User: What surface does this minibinder cover on its target, a PIN domain-containing protein from Bacteroidota?

Target sequence: MKDREIKVIFDTNVWISFLIGKSLSKLKHLISNGVVKIVTTDQLLLEIKKVSQREKLKKYFPPDSVNDLIDLLESIAVKVEISPTHFVSRDPKDNFLLDLIDYAKADFLVTGDKDLLELNPFKTAQIVTPSTFASVLERY

Starting binder sequence: SLYSDDELVAMFIEANGGDDSEEAPAKHIAEMRQQIRELLDEYFKKNGPAAKKKALAKKAKRQ

Backbone model:
């Protein structure tokens, strides 16, 4: 019996925290078994690269390791093209995540951003913290 | 943003048991790359040659 995949967006800082916390292995089985489908877009991938190149962070994220993460996402995620259609968040940089929810019909946006969290729910998605999402995953 | 750069660095040190040596980043990088490799290996094992072929084509296009 196969349930529909849950489509999940992790924001930039959540990806960075997964790498720092060495917690990608927690998602391995859920992704490979088709329970979780990662959704991303080019702007999010560019943001990951930009954050990893910040002066204080770059010794933890040499280009080869960042490219490995990008290759992973290109291999396993659904990459969705988006256009600006939402201006609800007060931070313009975050509106693309709302567009991504809408274009991909995502089930979750996982973030620590309080401006985004206060919009929960948005369209098809619950907007939740990483800790709340971990609790959700225990049911699957 | 959830964390400042200083907070992310502190999280790194804590995640590695307080190891702030010059060698700690290299150890962390190796572990991170191994986790990525293991995830990809399991994904391709379960999703078959078609998923791998699609991923290789995407990678070639990026280069």
């Amino acid at each position: 019996m196969k349930d529909r995949e849950i489509k999940v967006i992790f924001d930039t800082n959540v990806w960075i925290s997964f790498l720092i916390g060495k917690s990608l292995s927690k998602l391995k089985h859920l992704i490979s078994n088709g329970v979780v489908k990662i959704v991303t877009t080019d702007q999010l991938l560019l943001e990951i690269k930009k954050v990893s190149q910040r002066e204080k962070l770059k010794k933890y994220f040499p280009p080869d390791s960042v490219n490995d993460l990008i290759d992973l996402l290109e291999s396993i995620a659904v990459k969705v093209e988006i256009s600006p259609t939402h201006f609800v968040s007060r931070d313009p940089k975050d509106n693309f995540l709302l567009d991504l929810i809408d274009y991909a019909k995502a089930d979750f946006l996982v973030t620590g951003d309080k401006d985004l969290l206060e919009l929960n729910p948005f369209k098809t998605a619950q907007i939740v913290t990483p800790s709340t999402f971990a609790s959700v995953l225990e049911r699957y | 943003s959830l964390y400042s750069d200083d907070e992310l660095v502190a999280m790194f040190i804590e995640a590695n048991g307080g190891d702030d040596s010059e060698e700690a980043p290299a150890k962390h990088i190796a572990e991170m790359r191994q986790q990525i490799r293991e995830l990809l290996d399991e994904y391709f094992k379960k999703n078959g040659p078609a998923a791998k072929k699609k991923a290789l084509a995407k990678k070639a296009k990026r280069q």

Model: It covers a mostly helical surface, where the target's I16, L19, I20, L57, Y60 and L72 offer hydrophobic packing, and K22, K28, R54, K56, D68, D71 and E74 offer charges. The binder's 63 residues meet it with three helices and an N-terminal loop. All structures and effects on binding described here come from computation, not experiment.

User: With the starting design as the reference, what does L8F+P25I do?

Model: The predicted effect is positive, and this variant becomes the reference. In binder helix 1, F8 keeps leucine's contacts with target I16, I20 and L57 and also reaches N13. In helix 2, I25 stays against target Y60 but leaves K59. A larger hydrophobic group or a steadier helix without proline could each contribute.

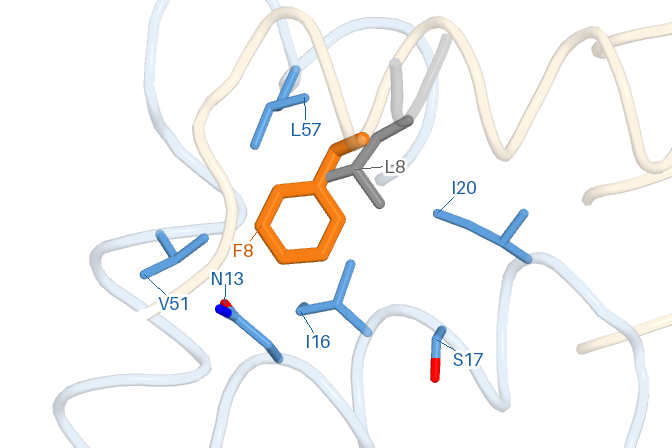
L8F near target N13, I16, I20 and L57, with the old side chain gray, the new one orange and target residues blue. Only one of the repeated predictions is pictured each time, with dashes for its possible hydrogen bonds; a bond that most other predictions lack is treated as absent in the text.

User: What about V9I+A55F?

Model: Predicted affinity is higher, so both changes join the reference. Binder V9 touches only target Y60, whereas I9 also reaches K56 and L57. In helix 3, F55 adds target D71 to alanine's contact with S75. The binder's N-terminal backbone also gains hydrogen bonds to target N13 and D113. Fuller packing may help, though neither change is isolated.

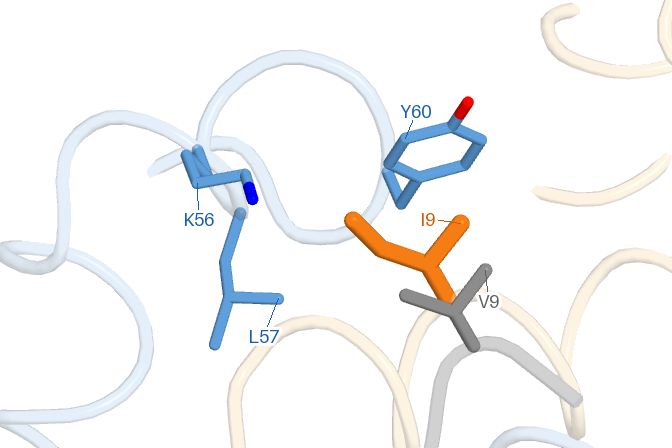
V9I beside target K56, L57 and Y60.

User: How does I25F+M32P fare?

Model: It is computed to be strongly unfavorable. Binder F25 still meets target Y60, but position 32 loses target F61 and retains only L19. Proline in the middle of helix 2 probably distorts it, which would fit neighboring E31 losing its salt bridge to target K22.

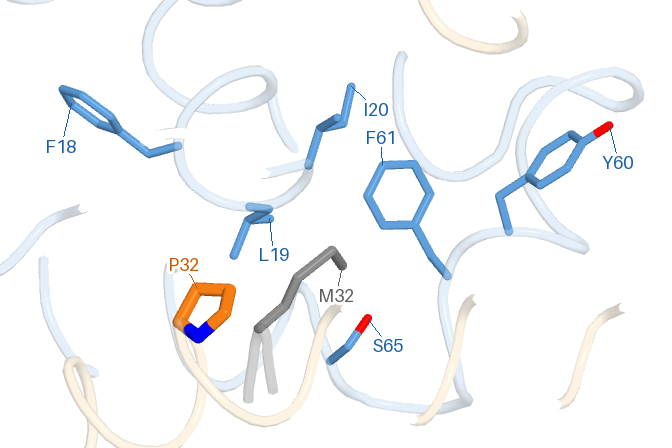
M32P among target L19, I20, Y60 and F61.

User: And L2A+H28R+R62K?

Model: Predicted affinity is lower. The shortened loop residue A2 touches target G112 instead of T12. Binder R28 gives up histidine's packing and hydrogen bond with target I20 for contacts with L19 and K22. In helix 3, K62 keeps the salt bridges to target D71 and E74 but not arginine's packing. Any of these losses could matter.

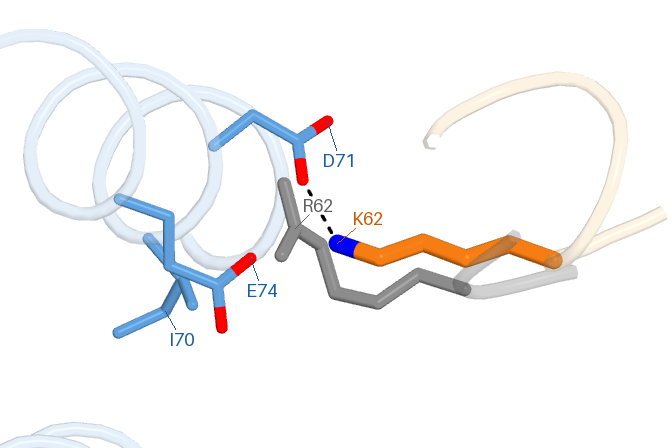
R62K beside target I70, D71 and E74.

User: What happens with D5L+A51P?

Model: The predicted effect is negative. Binder D5 pairs with target R54 and rests against K56 and L57; leucine touches R54 but cannot complement its charge. Binder position 51 has little contact either way, although proline could unsettle helix 3.

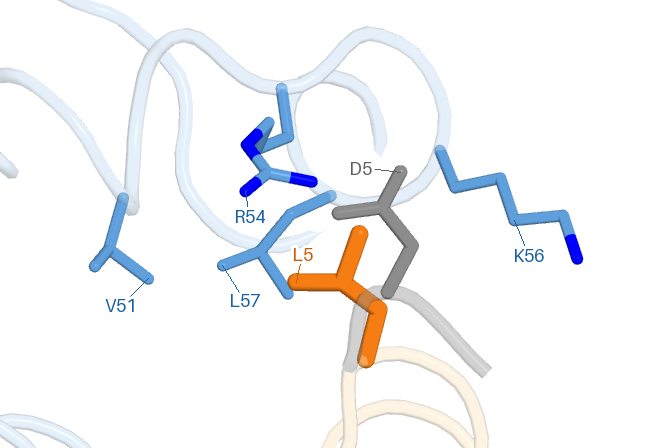
D5L near target R54, K56 and L57.

User: What does D5K+I9E do?

Model: Predicted affinity is much lower. Binder K5 puts a positive charge near target R54, replacing a salt bridge with likely repulsion. Binder E9 forms a hydrogen bond with target Y60 but loses isoleucine's packing against K56 and L57. This patch seems to suit an acid at 5 and a hydrophobic group at 9.

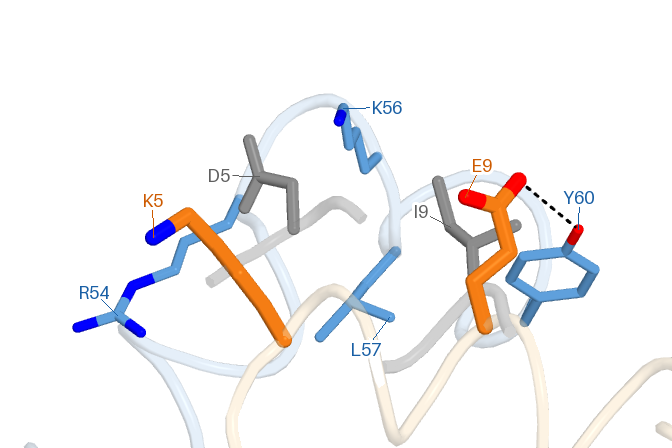
D5K+I9E with target R54, K56, L57 and Y60.

User: How about L2R+I36N+E38Y?

Model: This variant is computed to be unfavorable. Binder R2 trades target T12 for salt bridges with D11, E47 and D94, and binder Y38 settles against target K28, which glutamate only grazes. However, polar N36 in helix 2 keeps only target L72, losing L19, D68 and L69. That lost packing may outweigh the new charge pairs.

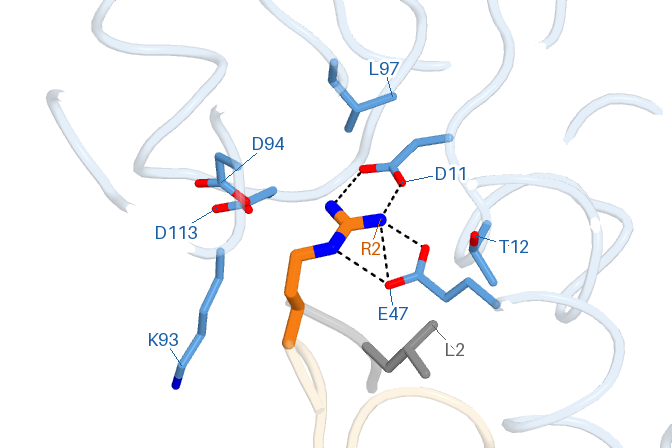
L2R among target D11, T12, E47 and D94.

User: What is the effect of Q35K+L39F?

Model: It is predicted to be negative. In helix 2, Q35 makes hydrogen bonds to the target backbone at L19, S23 and L24, while lysine finds no lasting partner. Binder F39 keeps target K28 and L72 and exchanges L24 for I76. Losing the amide, which both donates and accepts hydrogen bonds, is a plausible cause.

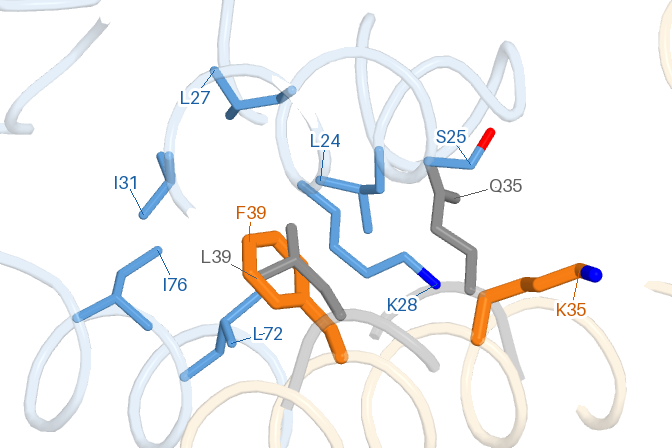
Q35K+L39F near target L24, K28, L72 and I76.

User: And R33L+L40Y?

Model: The predicted effect is strongly negative. Binder R33 forms salt bridges with target D64 and D68, whereas leucine touches only S65. Binder Y40 meets target L72 just as leucine does. Removing the positive charge from this acidic patch is the likelier problem, though tyrosine's bulk may contribute.

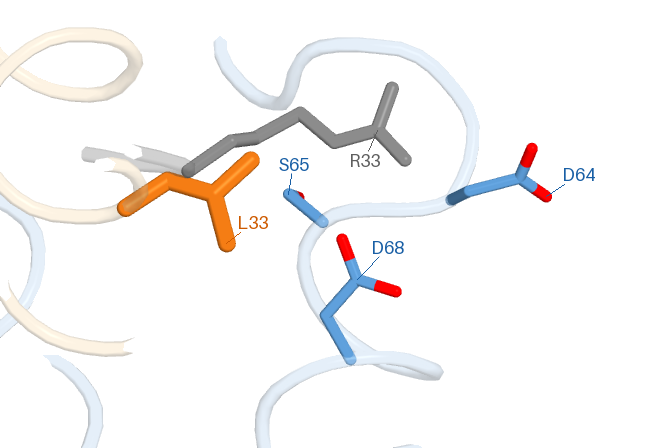
R33L beside target D64, S65 and D68.

User: What comes of K46V+F55A?

Model: Predicted affinity is essentially unchanged, and the reference stays. Binder V46 keeps target S32 but loses lysine's hydrogen bond to N33; binder A55 keeps target S75 but loses D71. Those contacts may be dispensable, or offset by gains such as binder N47 bonding to the backbone of target S32.

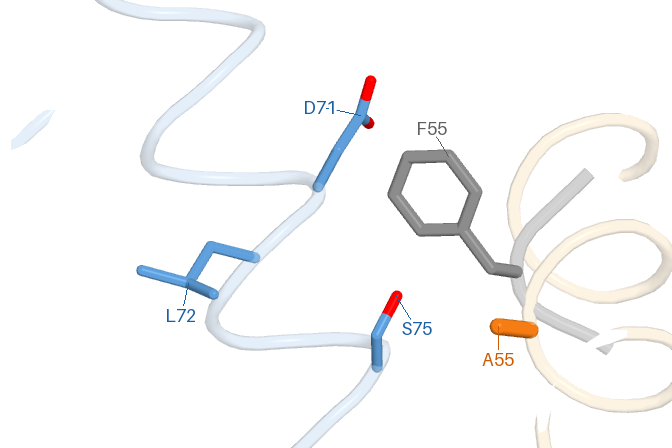
F55A beside target D71, L72 and S75.

User: How does L39F+K46V+K58L compare?

Model: It is computed to be favorable and becomes the reference. Binder F39 retains leucine's contacts with target L24, K28 and L72 and adds I31 and I76. V46 again loses the bond to target N33, and L58 gives up lysine's salt bridge and hydrogen bond with target E74. The ring filling a hydrophobic patch is a reasonable explanation, though not isolated. This also points toward Q35K as the liability in Q35K+L39F.

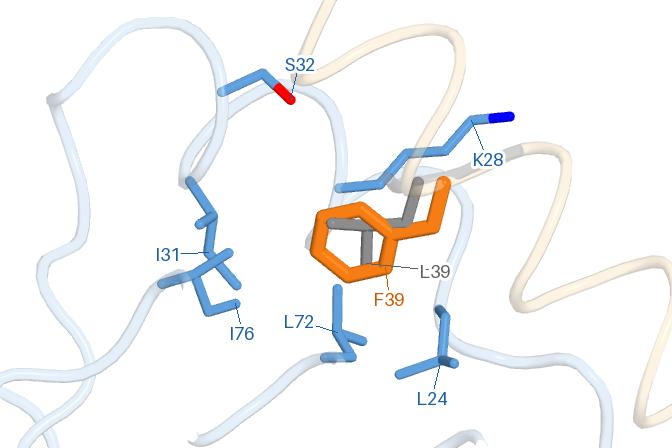
L39F among target L24, K28, I31, L72 and I76.

User: What about E31T+E42L?

Model: Predicted affinity is far lower. Binder T31 cannot replace glutamate's salt bridge to target K22. Binder L42 still lies against target K28 and H29, but without the respective salt bridge and hydrogen bond. Binder Q35 also loses its bonds to the target backbone. Helix 2 appears to need acids opposite these lysines.

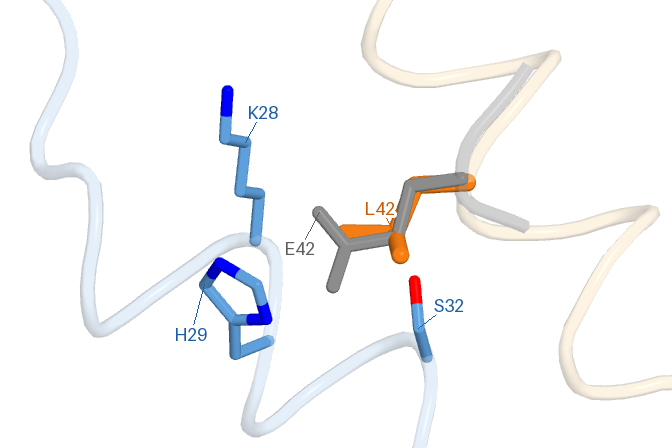
E42L beside target K28, H29 and S32.

User: What does I36P+L58I do?

Model: The pair is computed to be highly unfavorable. Binder P36 picks up target L24 but loses L19 and L72, and probably disrupts helix 2. Binder I58 sits more firmly on target E74 and S75 than leucine does, evidently without compensating.

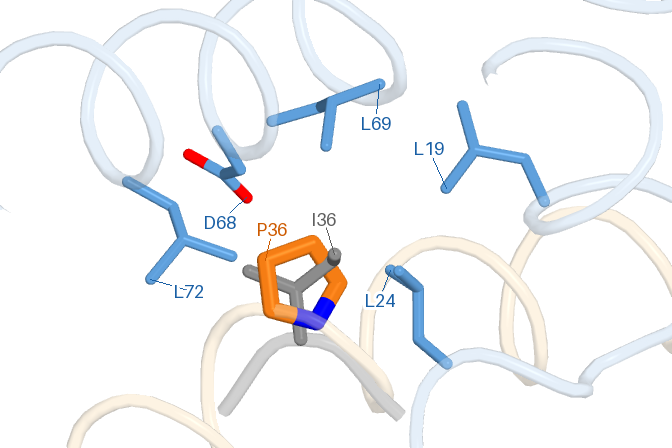
I36P among target L19, L24, D68, L69 and L72.

User: And L2A+F55L?

Model: The predicted effect is negative. Binder A2 loses target T12 and only brushes N13, while binder L55 keeps target D71 but loses S75. Since alanine at 55 appears tolerated in K46V+F55A, suspicion leans toward L2A, although that alanine does retain S75.

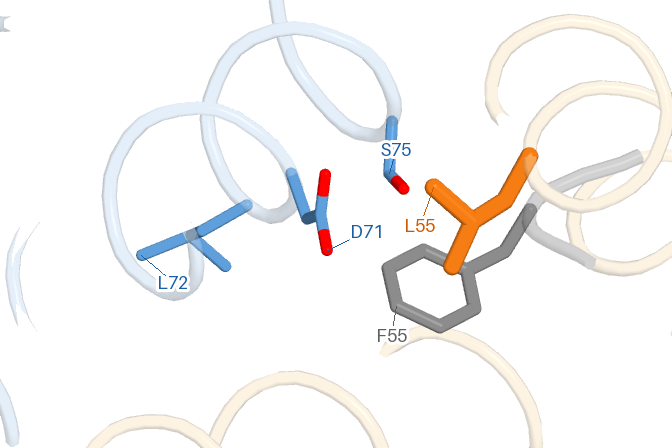
F55L beside target D71, L72 and S75.

User: How does N47M+R62K fare?

Model: Predicted affinity is lower. At the end of binder helix 2, methionine cannot reproduce asparagine's hydrogen bond to the backbone of target S32. Binder K62 keeps the salt bridge to target D71 and adds one to E74, but loses arginine's packing against I70 and E74. Either loss might be responsible.

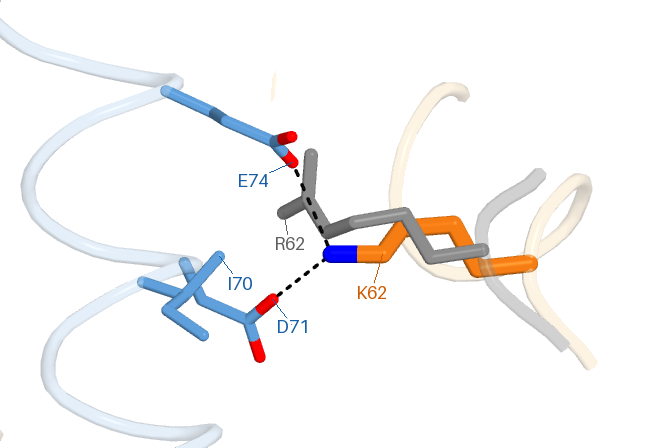
R62K with target I70, D71 and E74.

User: What happens with Y3Q+Q35F?

Model: A large negative effect is predicted. In the binder's loop, Q3 preserves tyrosine's contacts with target N13 and R54. Binder F35 lies against target L19, K22 and L24 but lacks glutamine's hydrogen bonds to the backbone there. As with Q35K, the amide seems hard to replace.

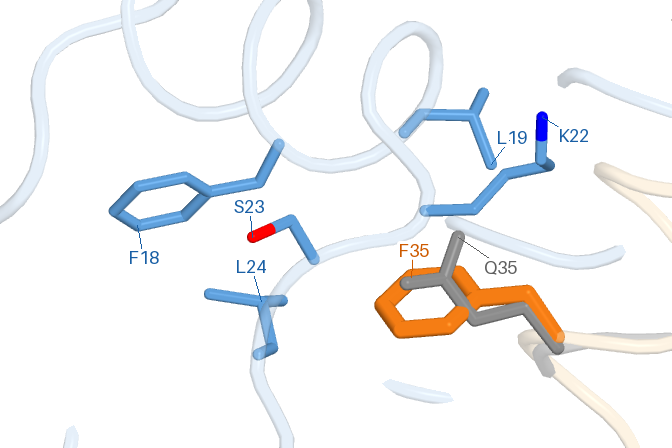
Q35F near target L19, K22, S23 and L24.

User: Which design is best overall?

Model: The one carrying L8F+V9I+P25I+L39F+K46V+A55F+K58L. Its predicted affinity is much higher than the starting design's, and its interface is modelled with confidence.

Final binder sequence: SLYSDDEFIAMFIEANGGDDSEEAIAKHIAEMRQQIREFLDEYFKVNGPAAKKKFLALKAKRQ

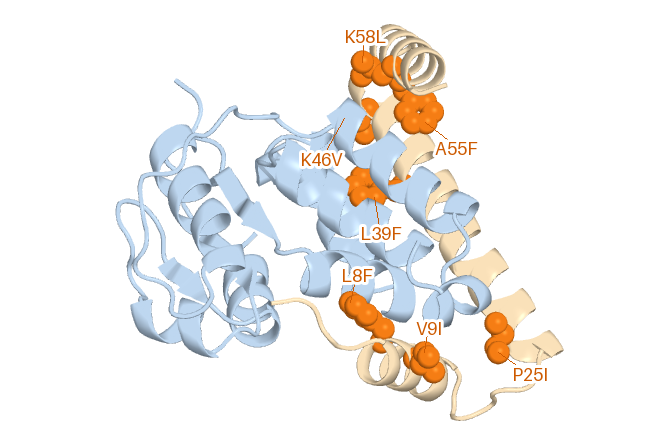
The whole final complex, with the target pale blue, the binder pale orange and side chains that differ from the start as orange spheres.

User: So what does this target want from a binder?

Model: The predictions favor substantial hydrophobic side chains at binder positions 8, 9 and 25, facing target I16, L57 and Y60, and at 36 and 39, facing target L19, L24, I31, L72 and I76. Around these, they favor complementary charges: binder D5, E31 and E42 opposite target R54, K22 and K28, and binder R33 and R62 opposite target D64, D68 and D71. They also favor glutamine at binder position 35 for bonding to the target backbone and, more tentatively, keeping L2, H28 and N47. The lysines at binder positions 46 and 58 seem replaceable.

Because the changes come in groups, these assignments are inferences. The predictions argue against prolines within helix 2, a positive charge beside target R54, polar residues at binder positions 9 and 36, and trading the key salt bridges or the amide at 35 for hydrophobic contact alone.